The target is ribonuclease P protein component 4 from the TACK group, possibly a single domain of it: MRELARERIDILFNMAVKVYPHNKELARRYVFLAFKIAMRARIRIPRRWRWRYCKKCFSPMIPGVNALVRIKPKGESYIVIHCLDCGNIYRIPLKRRDRGR

The starting antibody Fv, numbered sequentially along each chain: VH: DVQLQESGPSLVKPSQTLSLTCSVTGDSISEHNWSWIRKFPGNRLEYMGFVSPKGIVMYNPSLKSRISITRDTSKNQYYLDLNSVTTEDTATYYCANGGLDYWGQGTLVTVSA VL: DIVLTQSPATLSVTPGNSVSLSCRASQSVDFFLHWYQQKSHESPRLLIKYATTLESGIPSRFSGSGSGTDFTLSINSVETEDFGMYFCQQAYVFPYTFGGGTKLEIK

All structures and effects here are predicted rather than measured, and real binding may differ.

## Mutant 1: heavy-chain Asn33

How does heavy-chain N33A, in CDR-H1, change binding to the target?

Result: It erodes predicted binding. Asn33 hydrogen-bonds to the backbone of target Val65, which alanine's methyl group cannot do, and the mutant has no reliable pose. The starting design remains the running best.

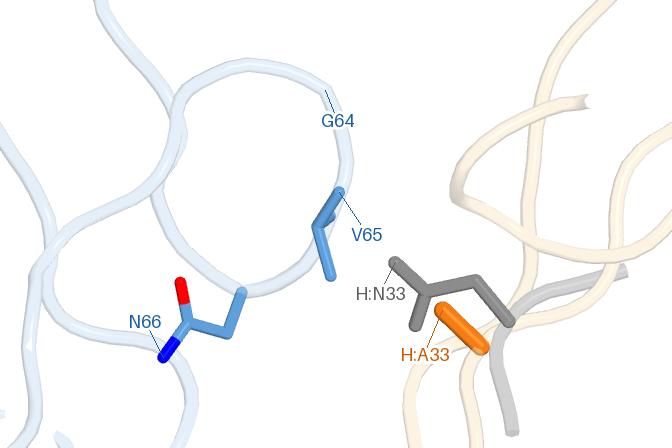
Heavy-chain N33A near target Gly64, Val65 and Asn66, with the old side chain gray, the new one orange and target residues blue. Each close-up shows one of several predicted models, with close polar atoms joined by dashes; the text counts only contacts that most of the models share.

## Mutant 2: light-chain Gln27

How does light-chain Q27L, in CDR-L1, compare with the running best?

Result: It probably outperforms it, and is kept. Both glutamine and leucine only graze target Ile71. Leucine may suit that hydrophobic neighbor better, but the contacts do not explain the gain.

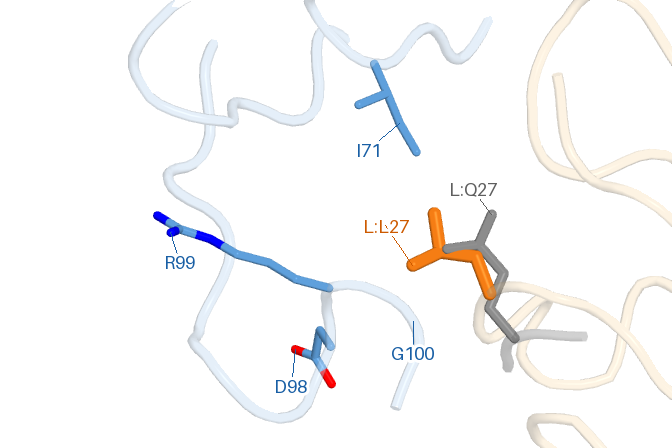
Light-chain Q27L with target Ile71, Asp98, Arg99 and Gly100.

## Mutant 3: light-chain Phe32

What does light-chain F32L, in CDR-L1, do to affinity?

Result: It sharply lowers predicted affinity, so Phe32 stays. The ring rests against target Arg52 and Pro63, whereas the leucine mutant cannot be placed with any certainty. Flat aromatic faces pair well with arginine and proline, so hydrophobicity alone may be insufficient here.

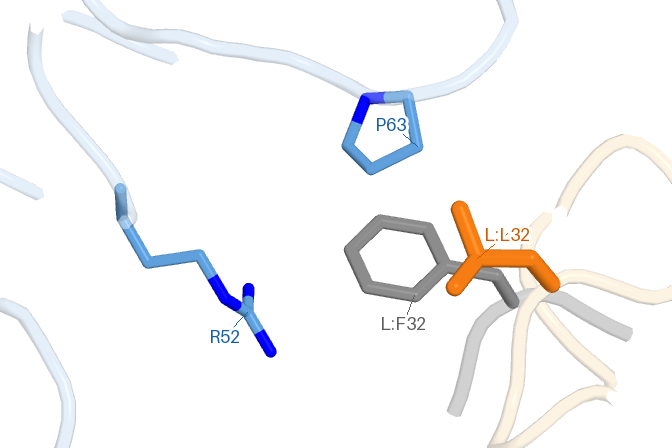
Light-chain F32L with target Arg52 and Pro63.

## Mutant 4: heavy-chain Met58

How does heavy-chain M58W, in CDR-H2, change binding?

Result: It boosts modelled binding and joins the running best. Methionine lies against target Leu68, while tryptophan keeps that contact and also reaches target His82 and Leu84. Its broad ring probably covers more of this largely hydrophobic patch.

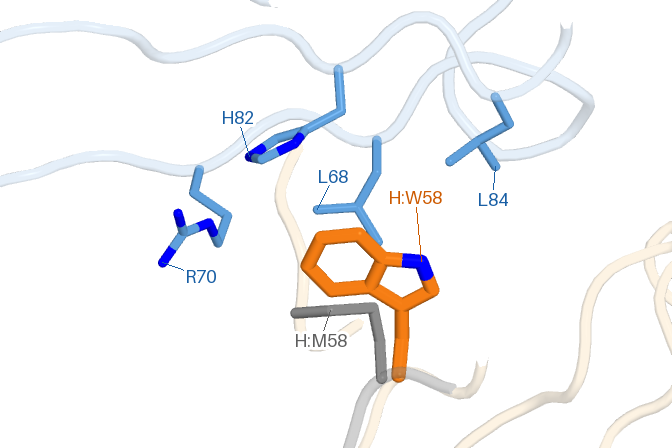
Heavy-chain M58W with target Leu68, Arg70, His82 and Leu84.

## Mutant 5: heavy-chain Asn33 again

How does heavy-chain N33A fare against the updated running best?

Result: It probably underperforms, and is set aside. Asparagine's hydrogen bond to the target's Val65 backbone disappears, and alanine only brushes target Gly64 and Val65. A backbone hydrogen bond between light-chain Ala91 and target Gly64 also goes, suggesting a looser hold on this loop.

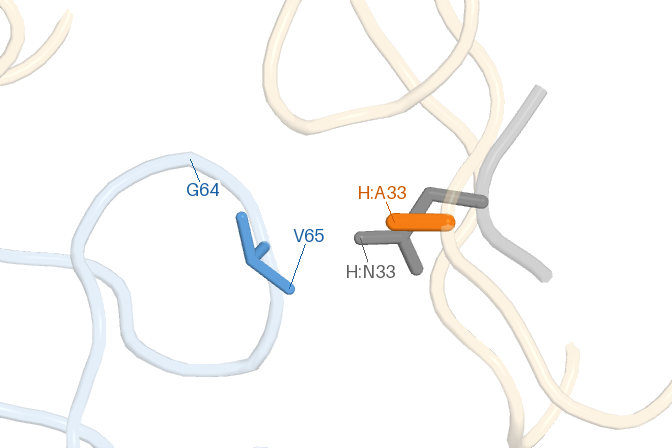
Heavy-chain N33A with target Gly64 and Val65.

## Mutant 6: CDR-H1 and CDR-L3

What do heavy-chain N33A and light-chain F94N and Y96L together do to affinity?

Result: They raise predicted affinity, and all three carry forward. Heavy-chain Ala33 sits against target Val65 in place of the old hydrogen bond. Light-chain Asn94 gives up phenylalanine's contact with target Leu68, keeps the backbone-to-backbone hydrogen bond with target Val69, and adds a side-chain bond to that same backbone. Light-chain Leu96 meets target Pro63, where tyrosine met Gly64.

The pose also shifts. Heavy-chain Phe50 and Ile56 gain contact with target Gly64 and Leu84, respectively, and light-chain Phe31 with target Arg48. Meanwhile heavy-chain Trp58 leaves target His82, light-chain Phe32 leaves target Pro63, and light-chain Asp30 loses its salt bridge to target Arg52. The smaller side chains may let the antibody settle differently, accommodating an alanine that hurts on its own, but no single mutation can take the credit.

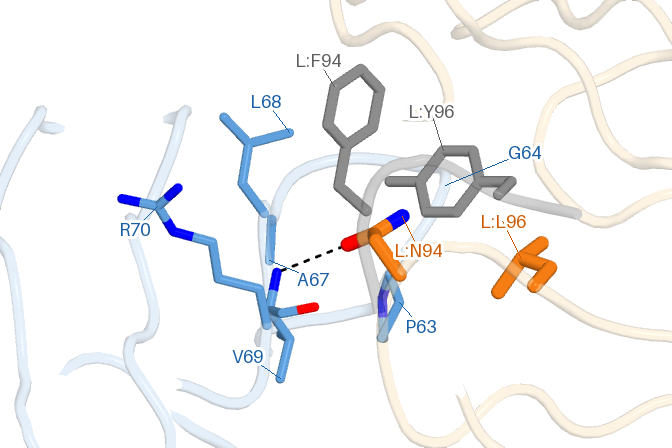
Light-chain F94N and Y96L with target Pro63, Gly64, Leu68 and Val69.

## Mutant 7: heavy-chain Phe50

How does heavy-chain F50Y, in CDR-H2, change binding?

Result: It severely erodes predicted binding and is dropped. Both rings touch target Gly64, Leu68 and Leu84, and light-chain Asn94 gains contact with Leu68, so the contacts leave the loss unexplained. One possibility is that tyrosine buries its hydroxyl without a hydrogen-bond partner.

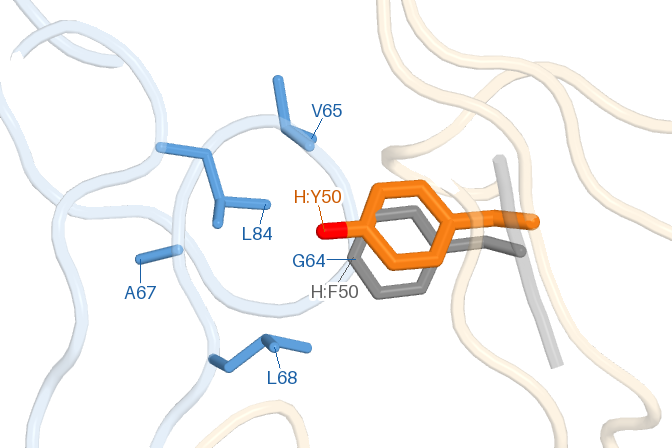
Heavy-chain F50Y with target Gly64, Val65, Leu68 and Leu84.

## Mutant 8: heavy-chain Ser52

How does heavy-chain S52I, in CDR-H2, compare with the running best?

Result: It probably matches it, and Ser52 stays. Serine skims target Val65 and Leu84, while isoleucine presses against Leu84, and light-chain Asn94 picks up target Leu68. However, heavy-chain Ile56 loses Leu84 and heavy-chain Lys54 loses its hydrogen bond to the target's Asp85 backbone. The gains and losses may cancel.

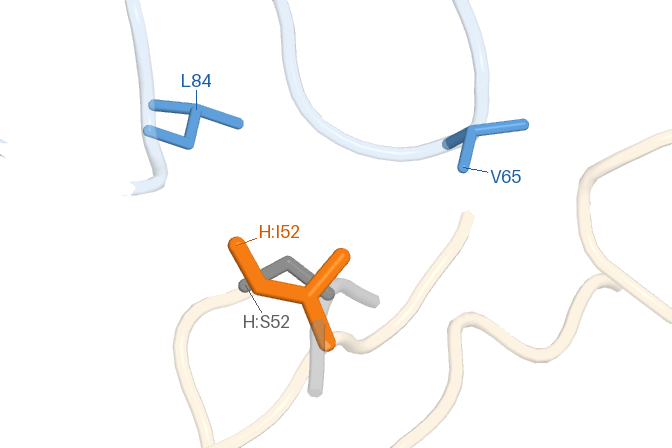
Heavy-chain S52I with target Val65 and Leu84.

## Mutant 9: heavy-chain Phe50 again

What does heavy-chain F50M do to affinity?

Result: Predicted affinity holds steady, and Phe50 stays. Methionine keeps the ring's contact with target Gly64 but loses Leu68 and Leu84. Light-chain Asn94 gains target Leu68, while light-chain Phe32 loses target Trp49. Taken with the tyrosine result, this suggests that being nonpolar matters more here than being aromatic.

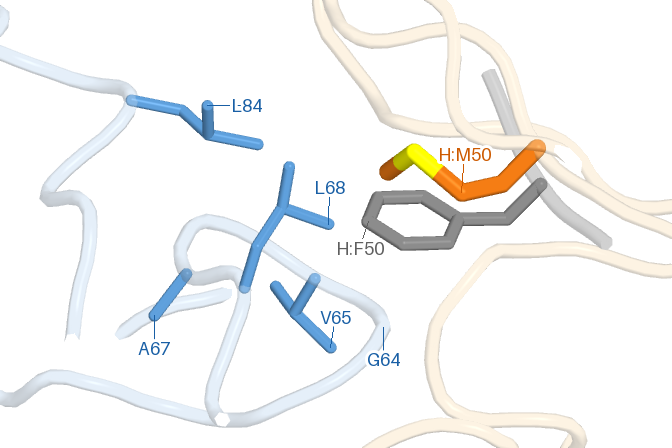
Heavy-chain F50M with target Gly64, Val65, Leu68 and Leu84.

## Mutant 10: light-chain Val93

How does light-chain V93D, in CDR-L3, change binding?

Result: It greatly weakens modelled binding and is discarded. Valine nestles against Val69 and Ile71 on a target strand, and with aspartate no dependable pose emerges. The likely cost is stripping water from a charged group to place it against hydrophobic side chains.

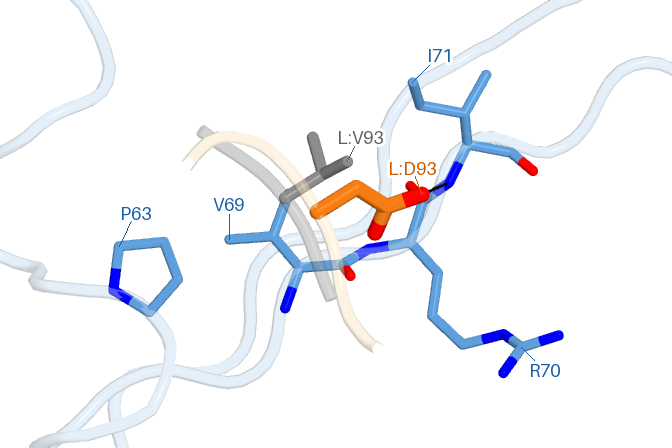
Light-chain V93D with target Pro63, Val69, Arg70 and Ile71.

## Mutant 11: light-chain Leu96

How does light-chain L96N, in CDR-L3, fare against the running best?

Result: It probably falls short, so Leu96 stays. Leucine leans on target Pro63, which asparagine hardly reaches. A polar amide is presumably a poorer partner for proline's hydrocarbon ring.

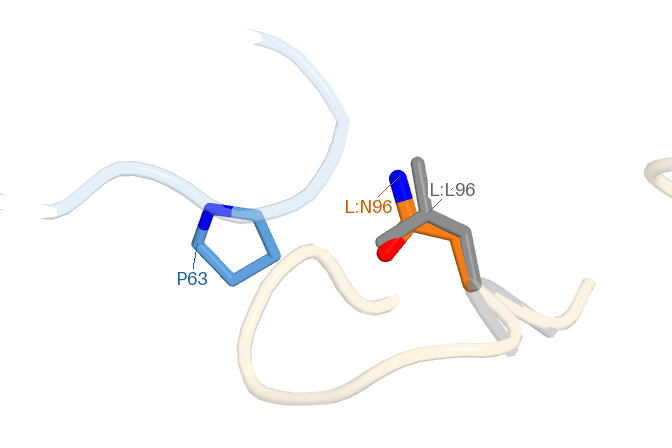
Light-chain L96N with target Pro63.

## Mutant 12: heavy-chain His32

What does heavy-chain H32N, in CDR-H1, do to affinity?

Result: It raises expected affinity and enters the running best. Histidine makes only glancing contact with Pro21 in a target helix, while asparagine fits against it. Heavy-chain Phe50, Pro53 and Lys54 also gain packing against target Val65, Lys24 and Asp85, respectively. The smaller residue may let both heavy-chain loops sit closer.

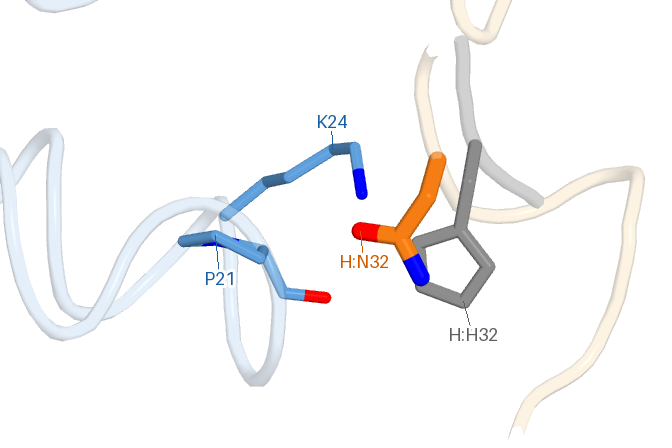
Heavy-chain H32N with target Pro21 and Lys24.

## Mutant 13: CDR-H2, CDR-H3 and CDR-L3

How do heavy-chain P53Y and G98D, together with light-chain N94M, change binding?

Result: They sharply erode predicted binding, and none is kept. Heavy-chain Tyr53 retains proline's contact with target Lys24 and adds packing and a hydrogen bond with target Asp85. Heavy-chain Asp98 presses on target Pro21 and Val65, where glycine only skirted Gly64 and Val65. Light-chain Met94 trades asparagine's side-chain hydrogen bond for contact with target Pro63, Gly64 and Val69, keeping the backbone bond.

Elsewhere, heavy-chain Ser52 loses target Leu84 and light-chain Leu96 loses target Pro63. Placing aspartate's charge against nonpolar residues is a plausible cause of the drop, but the mutations are not tested separately.

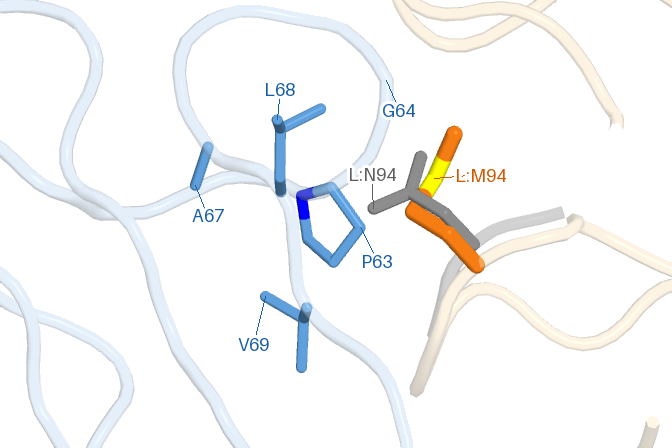
Light-chain N94M with target Pro63, Gly64, Leu68 and Val69.

## Mutant 14: the same three loops

How does combining heavy-chain P53A and D101E with light-chain N94L compare with the running best?

Result: It probably outperforms it, and all three are kept. Light-chain Leu94 loses asparagine's side-chain hydrogen bond but touches target Pro63 and Leu68, preserving the backbone bond to Val69. Heavy-chain Ala53 gives up proline's contact with target Lys24, and neither aspartate nor glutamate at heavy-chain 101 consistently reaches the target.

Heavy-chain Ser52 and light-chain Leu96 again lose target Leu84 and Pro63, so those losses alone are unlikely to explain the previous result. Leucine's hydrophobic fit may help, though its contribution is not isolated.

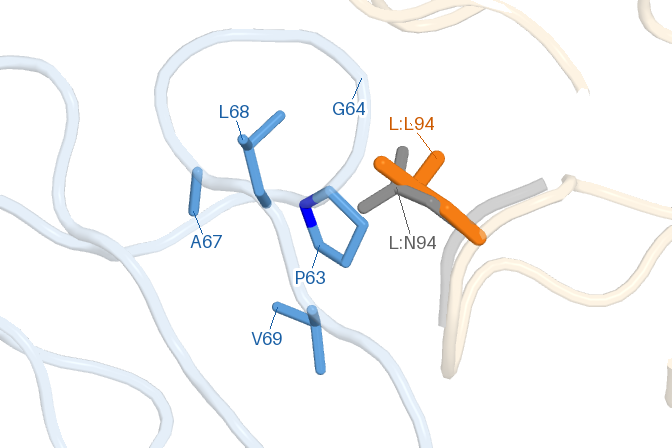
Light-chain N94L with target Pro63, Gly64, Leu68 and Val69.

## Mutant 15: light-chain Phe32 again

What does light-chain F32E do to affinity?

Result: It lowers computed affinity steeply, and Phe32 stays. The ring lies against target Arg52. Glutamate could in principle form a salt bridge there, yet the mutant finds no convincing pose. As with leucine, the missing aromatic face seems the likely problem.

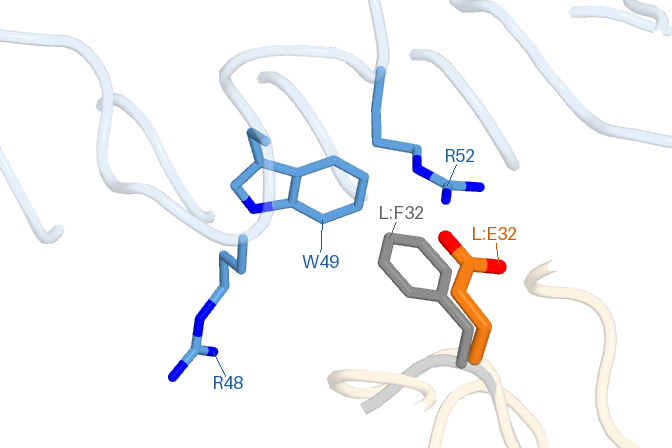
Light-chain F32E, laid onto the earlier design's pose, with target Arg48, Trp49 and Arg52.

## Mutant 16: light-chain Phe31

How does light-chain F31Q, in CDR-L1, change binding?

Result: It leaves predicted binding about the same and is not adopted. Phenylalanine contacts target Arg48 and Trp49, while glutamine merely grazes Arg48. This ring's packing appears to contribute little, unlike its neighbor's.

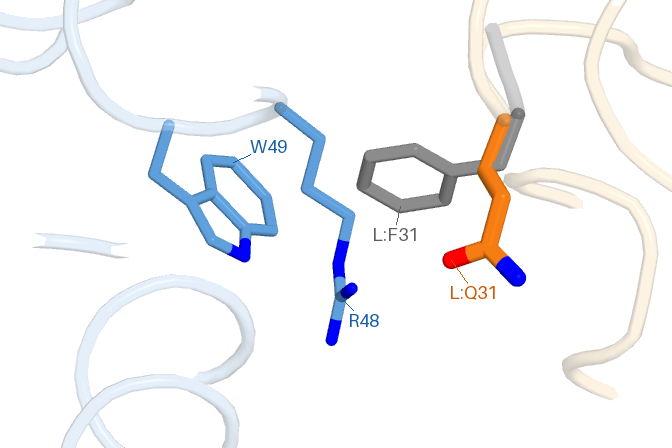
Light-chain F31Q with target Arg48 and Trp49.

## What the target wants

The overall best is mutant 14, predicted to bind far better than the start. It carries heavy-chain H32N, N33A, P53A, M58W and D101E, and light-chain Q27L, F94L and Y96L.

Its sequence: VH: DVQLQESGPSLVKPSQTLSLTCSVTGDSISENAWSWIRKFPGNRLEYMGFVSAKGIVWYNPSLKSRISITRDTSKNQYYLDLNSVTTEDTATYYCANGGLEYWGQGTLVTVSA VL: DIVLTQSPATLSVTPGNSVSLSCRASLSVDFFLHWYQQKSHESPRLLIKYATTLESGIPSRFSGSGSGTDFTLSINSVETEDFGMYFCQQAYVLPLTFGGGTKLEIK

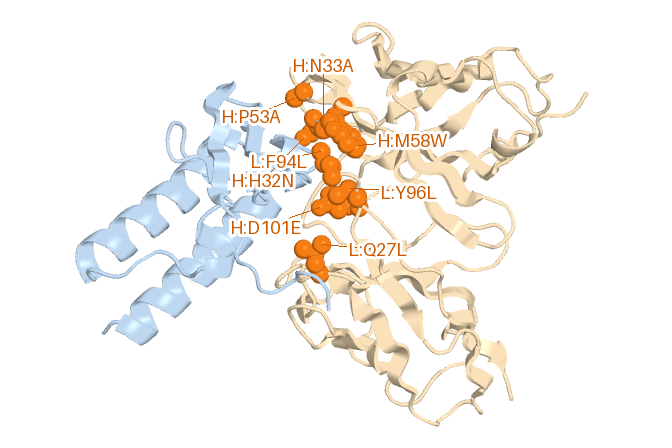
The final complex, with the target pale blue, the binder pale orange and side chains that differ from the start as orange spheres.

The predictions favor mostly nonpolar coverage of the target's loop and strand from Pro63 to Ile71, plus Leu84. On the light chain, that means Val93 against target Val69 and Ile71, leucine at 27 beside Ile71, and leucine over asparagine at 96. Light-chain 94 keeps its backbone hydrogen bond to target Val69 with every side chain tried, and is leucine in the best design. Light-chain 32 favors phenylalanine against target Arg52, while 31 is more forgiving.

On the heavy chain, the predictions favor phenylalanine or methionine at 50, tryptophan at 58 over target Leu68, and a compact asparagine at 32, which in the final design also hydrogen-bonds to the target's Pro21 backbone. They argue against tyrosine at heavy-chain 50, aspartate at light-chain 93, leucine or glutamate at light-chain 32, and alanine at heavy-chain 33 without the accompanying CDR-L3 mutations.